A cysteine sits among the arginines of one surface of the Tir chaperone protein (CesT) from Desulfovibrio. That surface, where a helical stretch of alanines and charged residues adjoins a valine-rich strand, is the site for a 74-residue helical minibinder.

The target sequence: MVSLDDKVRALAVTAGWKTPRPEQDGSYSFQLEDGLDLKLFSPDGRGCFLLADLLALPEAGYERDSLLRKVAGQQAGICRERASVVAVERREDAVARGLDGDRLILQSRVSVDAPQQQFDAAVRDFLNDLAWWKKSLGDSPREELPPMFSMSGTFFGGVY

The starting binder: MDLEELVEEFKKRLEKIFEKNDVDDDPAKKIIINAFFNAFRALYDLLKAAKDDPEVKNEIIKLMKELPEQIKKL

Here is the predicted structure of the unmutated complex.
């Protein structure tokens, strides 16, 4: 039986990342280059959620709804090709991260029991999806995010 | 169609697909069905986050209605 901790430690070695310590809630965070912050969390010990921040939802109704329409259309168009989905993190949850307001986040899921190579590939694919979403959403207003530790590293598993 | 009817229609479509096609025996179909289920839930989440523009809400509902039709191609 392999734990999430075992999977995360092996992932970090393969990717050349610093091995993170688990948070009190059992989650793991990698602070990657370009302000990317990858969170891994397995509340039931069987499935691992992959989570990343995308951008703030505007509070203004027209601007907010226009962004949601764009995201919905892209989500429906790519769902056969990408395992990740865009979700809404409500303000009450985002406040725990020091943010004010609703957020768009990217999420996907991989089994903790999956072979290590499959687990690592799921993380790589998630990061590729994250990069695609950030580029596809274009000139969205940048927000100040909480300060992060500098980590050496580039694209996970990247051929660049 | 109102939102509760759409959710119930999607649930019924999934139940029918699982029952009729024995999805547990076909890993490829299971992956595709899960992708459509996840996309449907994501669209629902986006719809609930929309506030003011009925045209935007209707467009998202249209996308949600179209996903079950794509499942027929399994």

All structures and changes in binding described here come from computer prediction, with nothing measured at the bench.

The cysteine is target C79. The binder faces the site with its second and third helices and the loop between them. Each variant is built on the running best and compared with it, and its replacements are kept only if it comes out ahead.

## Shrinking two side chains

What does F36S/L43A do in the binder's second helix? Predicted affinity falls sharply. F36 lies against target C79 and R80, and L43 against target A72, whereas the variant cannot be placed reliably. Lost hydrophobic surface is a likely cause, though the two replacements cannot be judged separately.

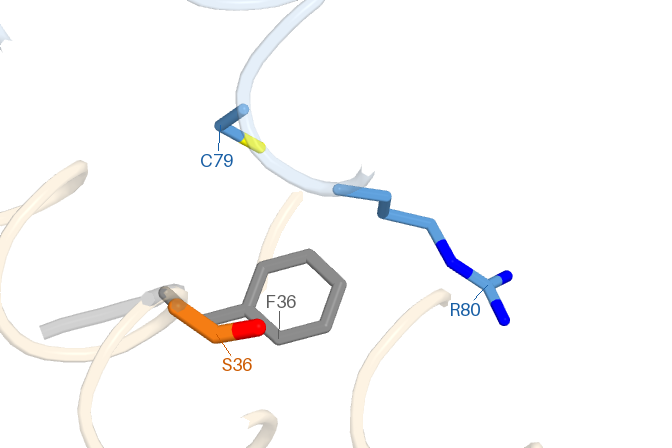
F36S overlaid on the earlier pose near C79 and R80, with the old side chain gray, the new one orange and target residues blue. Throughout, dashed lines are the polar contacts of just the one model drawn; a bond that most other predictions lack is treated as absent in the text.

## An amide and a ring

How does A39N/A50Y fare? It comes out far behind in the prediction. Binder A39 rests on target C79, while A50 grazes target D65 and L68. No dependable pose remains, perhaps because one or both positions lack room for a larger side chain.

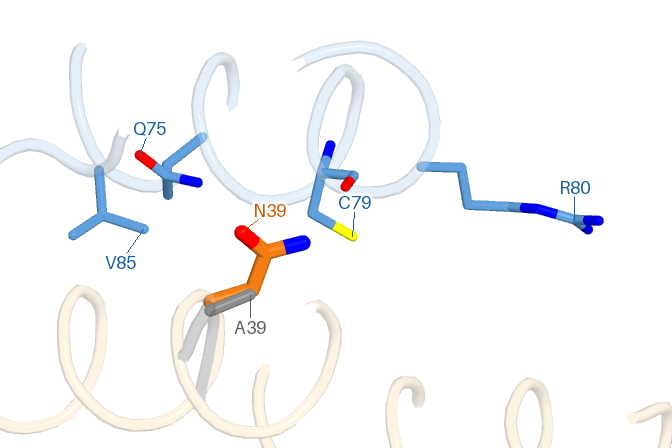
A39N overlaid on the earlier pose, beside target Q75, C79, R80 and V85.

## Moving a negative charge

Is A42E/D53N expected to help or hurt? It is expected to hurt badly. Binder A42 meets target V85, and loop residue D53 touches target D65 and hydrogen-bonds to it through the backbone. The variant's placement is uncertain, but pressing a charged glutamate against valine could be costly.

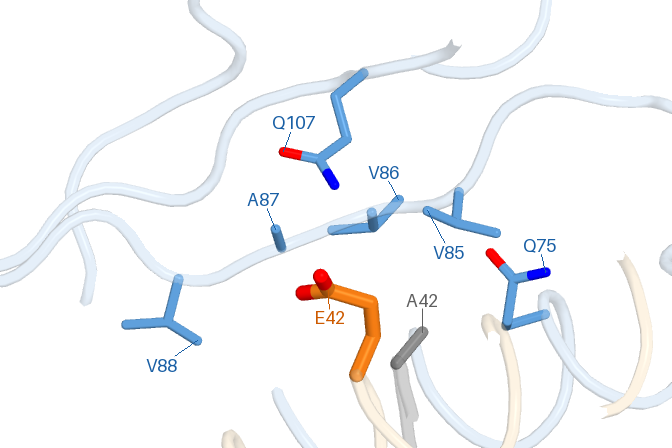
A42E superimposed on the earlier pose, near target Q75, V85, A87 and V88.

## Two methionines

What follows from N38M/D45M in the second helix? Computed binding goes down steeply. Binder N38 only brushes target V85, but D45 touches target V88, hydrogen-bonds to its backbone and forms a salt bridge with R90. Methionine's side chain cannot supply those polar interactions, which may be why no convincing complex emerges.

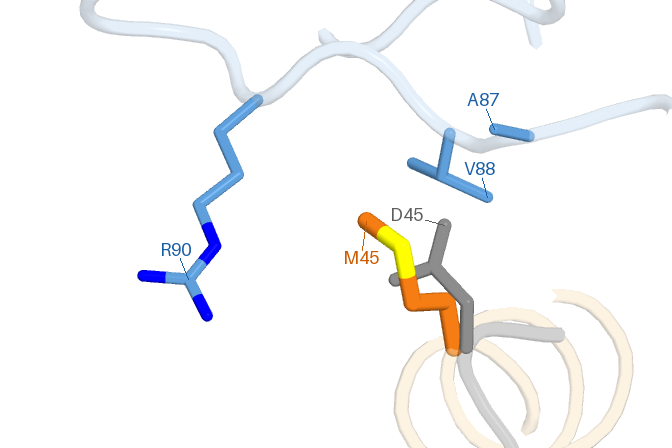
D45M with target A87, V88 and R90.

## Either side of the loop

Where does A49H/A50V/E59R land? It lands far behind in the prediction. Binder A49 nestles against target L68 and V88, with a backbone hydrogen bond to R64. A50 makes only light contact, and binder E59 pairs with target R69. Crowding or repulsion between arginines could contribute, but there is no trustworthy pose to check.

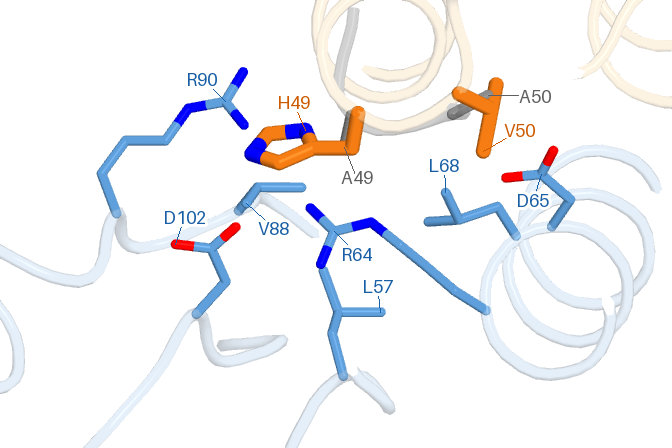
A49H/A50V overlaid on the earlier pose, among target R64, D65, L68, V88 and R90.

## Reversing a loop charge

What about K51E alone? It is predicted to be very harmful. Binder K51 lies against the similarly charged target R64, and its backbone hydrogen-bonds to target D65. Glutamate might seem a natural partner for arginine, yet the variant has no reliable placement. The contacts do not readily explain this, although acidic D65 may disfavor another negative charge.

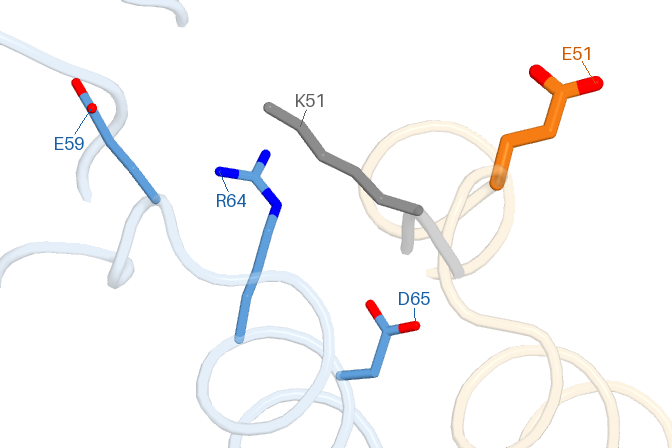
K51E superimposed on the earlier pose, with target E59, R64 and D65.

## Alanine, glycine and glutamine

Does N38A/A39G/K51Q raise or lower predicted affinity? It lowers it greatly, leaving the pose unresolved. The replacements shorten the side chain near target V85, remove the methyl group on C79 and neutralize the charge beside R64. Glycine can also loosen a helix, but no single cause is isolated.

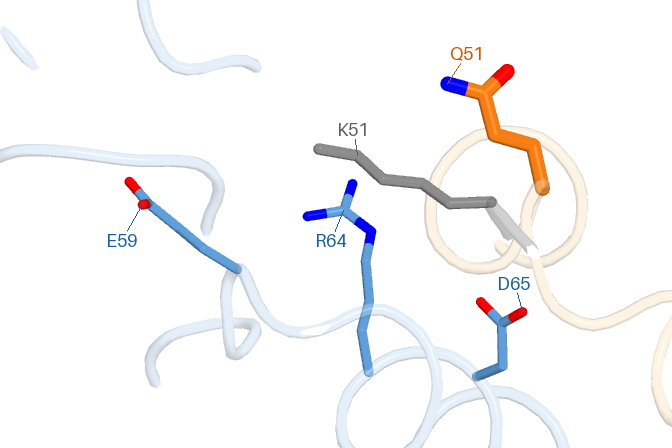
K51Q overlaid on the earlier pose, near target E59, R64 and D65.

## An alanine in each contact helix

How does the binder respond to L46A/V56A? Computed binding drops a long way. Binder L46 covers target L68, V71 and A72, while V56 leans on target D65 and R69. Alanines probably leave this helical surface poorly covered, though the variant is too uncertainly placed to show it.

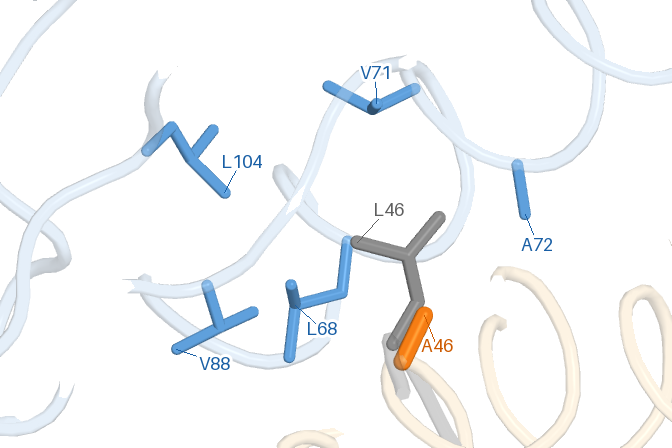
L46A set onto the earlier pose, with target L68, V71, A72, V88 and L104.

## Two leucines

What happens with F36L/V56L? Predicted affinity rises, and this becomes the running best. Binder L56 keeps valine's contacts with target D65 and R69 and also reaches L68. L36 merely skims target C79, where phenylalanine covered both C79 and R80.

Elsewhere, binder L67 meets target A76 and K51 hydrogen-bonds to the backbone of target E59. Binder L46 loses target L68, and K51 and D52 lose backbone hydrogen bonds to target D65. The longer reach of L56 is a plausible benefit, but the result belongs to the pair.

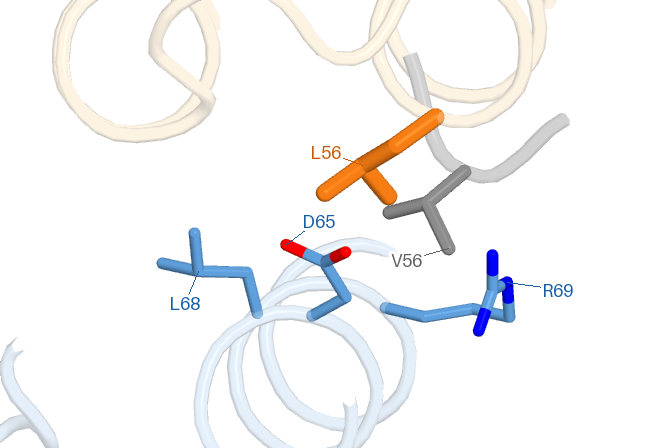
V56L with target D65, L68 and R69.

## Redistributing polarity

Which way does L43E/A50S/E59I move the prediction? It puts the variant far behind. In the running best, L43 contacts target A72 and Q75, A50 grazes target L68, and binder E59 forms a salt bridge with target R69. Burying a new charge while removing that bridge could explain the lack of a credible pose.

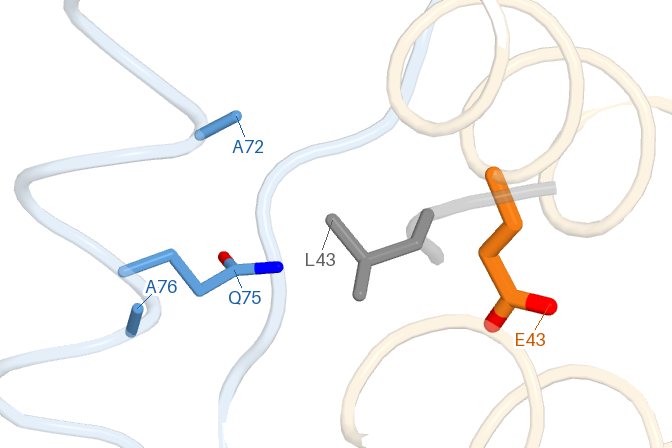
L43E beside target A72, Q75 and A76.

## A ring at position 38

What is the effect of N38F by itself? Computed binding goes down sharply. Asparagine hardly reaches target V85, whereas phenylalanine presses on V85, Q107 and S108. However, binder A39 loses target C79, and D45 loses its hydrogen bond to the target V88 backbone. The ring seems to gain its contacts at the expense of more useful ones.

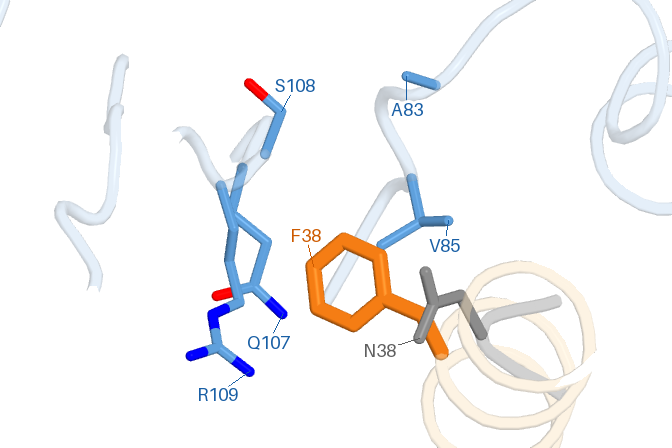
N38F among target A83, V85, Q107, S108 and R109.

## An arginine at position 35

And A35R by itself? It is predicted to be helpful and joins the running best. The second-helix alanine scarcely touches target C79, but arginine extends along target R82 and A83 and hydrogen-bonds to the backbone of R80. Binder D53 also gains a salt bridge with target R69. A positive side chain can apparently suit an arginine-rich patch when it finds a backbone oxygen to bond with.

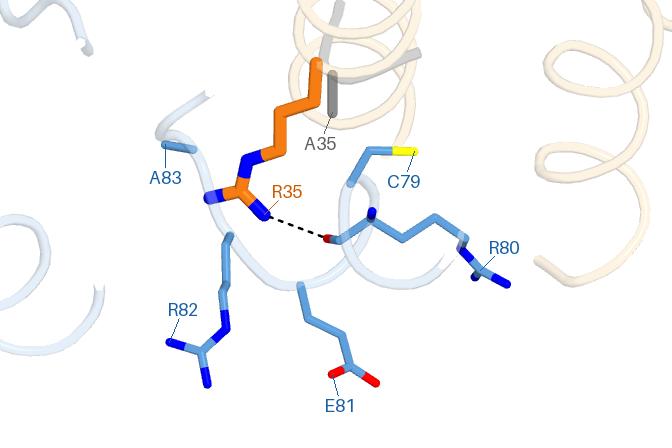
A35R with target C79, R80, E81, R82 and A83.

## More bulk on the second helix

How does L36Y/L46F/A49I compare? Predicted affinity falls. Y36 engages target C79 and R80 more fully than leucine, F46 adds target V88 and L104 to V71 and A72, and I49 touches target L68 and V88 but lacks alanine's backbone bond to R64. Meanwhile, binder A42 and D45 lose their packing on target V85 and V88, suggesting that the bulk lifts the helix off the strand.

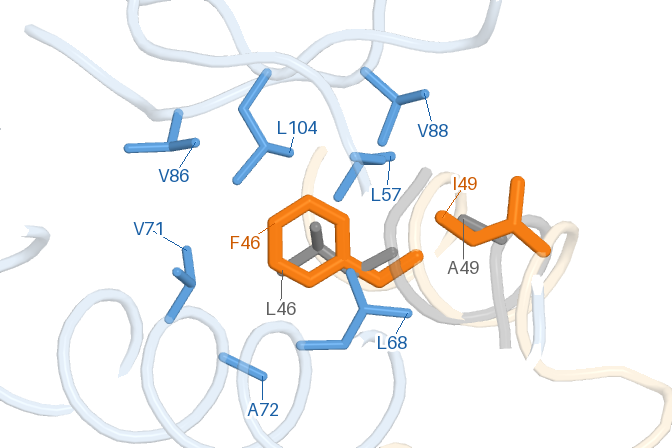
L46F/A49I among target L68, V71, A72, V88 and L104.

## Glutamine and leucine

What comes of L36Q/K73L? The pair is expected to hurt. Q36 settles against target C79 and R80, where leucine made little contact, while L73 gives up lysine's faint touch on R80. Binder Q70 also loses its contact with R80 and its hydrogen bond to the target A76 backbone. These third-helix losses may outweigh the gain.

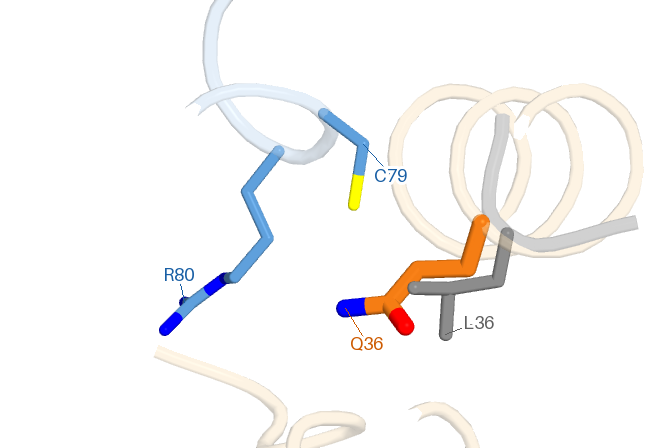
L36Q beside target C79 and R80.

## Two aspartates

Does A39D/A49D change computed binding? It sends it far down, with no well-defined pose. Binder A39 and A49 sit against target C79 and L68, respectively, nonpolar neighbors that offer a carboxylate little in exchange for shedding water. A preference for alanine would fit every variant at these positions, although neither is ever changed alone.

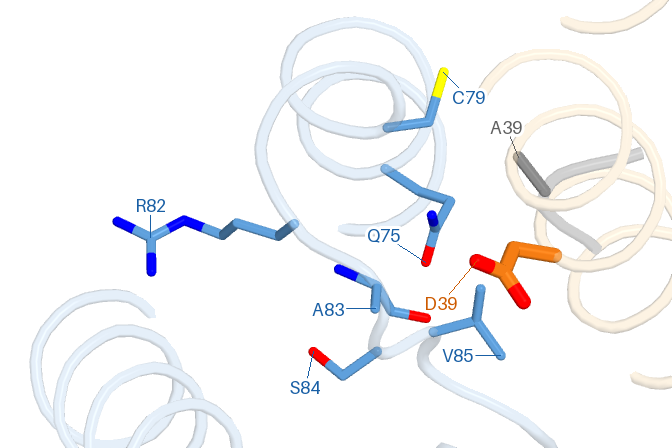
A39D overlaid on the earlier pose, near target Q75, C79, A83 and V85.

## Two threonines and an alanine

Where does V7T/N38A/D45T come out? It comes out ahead in the prediction, and all three replacements carry forward. By this stage binder D45 only rests against target V88. T45 touches both A87 and V88 and restores the hydrogen bond to the V88 backbone, so its methyl and hydroxyl groups appear well matched to this strand.

Binder A42 also gains target A87, and L46 regains target L68. A38 still just brushes target V85, and position 7 in the first helix has no lasting target contact before or after. Their shares of the gain are unknown.

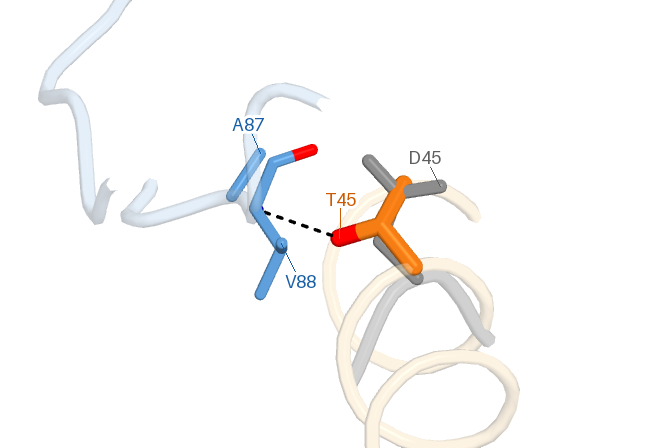
D45T against target A87 and V88.

## Two prolines and a loop aspartate

What does P27M/D53N/P68L bring? Computed binding goes up, making this the running best. Binder N53 gives up the salt bridge to target R69, but hydrogen-bonds to target D65, where aspartate had put two negative charges together. Binder Q70 trades packing on target R80 for a hydrogen bond.

Positions 27 and 68 make no consistent target contact in either form, though removing prolines may steady their helices. D53N also appears in the unsuccessful A42E/D53N, so any benefit from it does not override its companions.

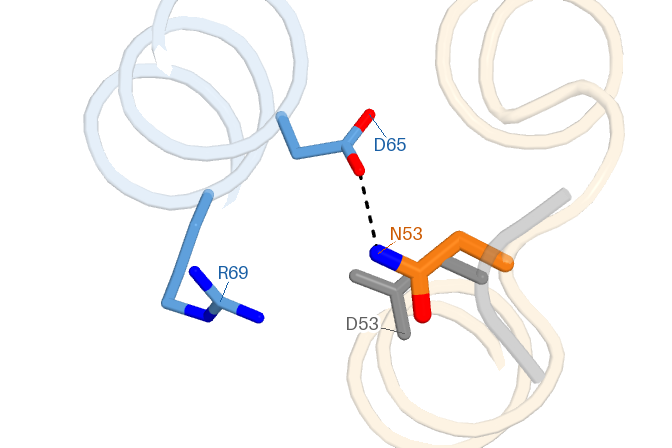
D53N with target D65 and R69.

## What this target wants

The best design overall carries V7T/P27M/A35R/F36L/N38A/D45T/D53N/V56L/P68L and is far ahead of the start in the prediction.

Its sequence: MDLEELTEEFKKRLEKIFEKNDVDDDMAKKIIINRLFAAFRALYTLLKAAKDNPELKNEIIKLMKELLEQIKKL

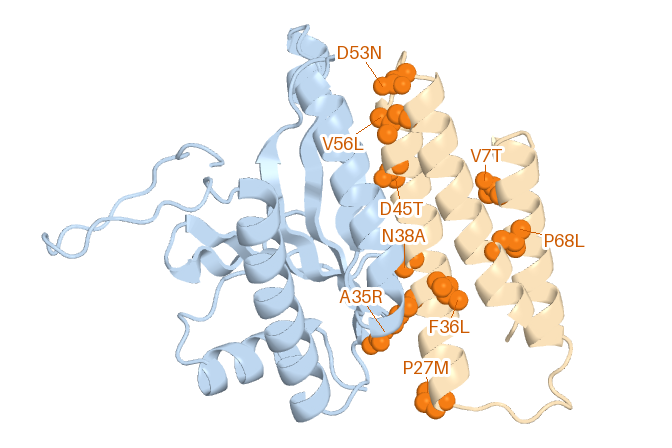
The final complex, with the target pale blue, the binder pale orange and side chains that differ from the start as orange spheres.

The predictions favor a nonpolar center of moderate size. Binder leucines 43, 46, 56 and 63 cover the target helix around L68, V71, A72 and A76, while binder alanines 39, 42 and 49 fit closely against target C79, V85, A87 and V88.

Around that center, they favor hydrogen bonds to the target backbone, from a long arginine at binder position 35 to R80 and R82, and from a compact threonine at 45 to V88. The best design also pairs binder N53 with target D65, binder E59 with target R69, and binder K51 with target D100. Of the retained replacements, only A35R is tested alone.

The clearest things to avoid are phenylalanine at binder position 38 and glutamate at 51. Combined variants also argue against putting charges in the nonpolar center, trimming its leucines or enlarging its alanines. On this surface, a bigger side chain can add contacts and still lower predicted affinity when its neighbors lose theirs.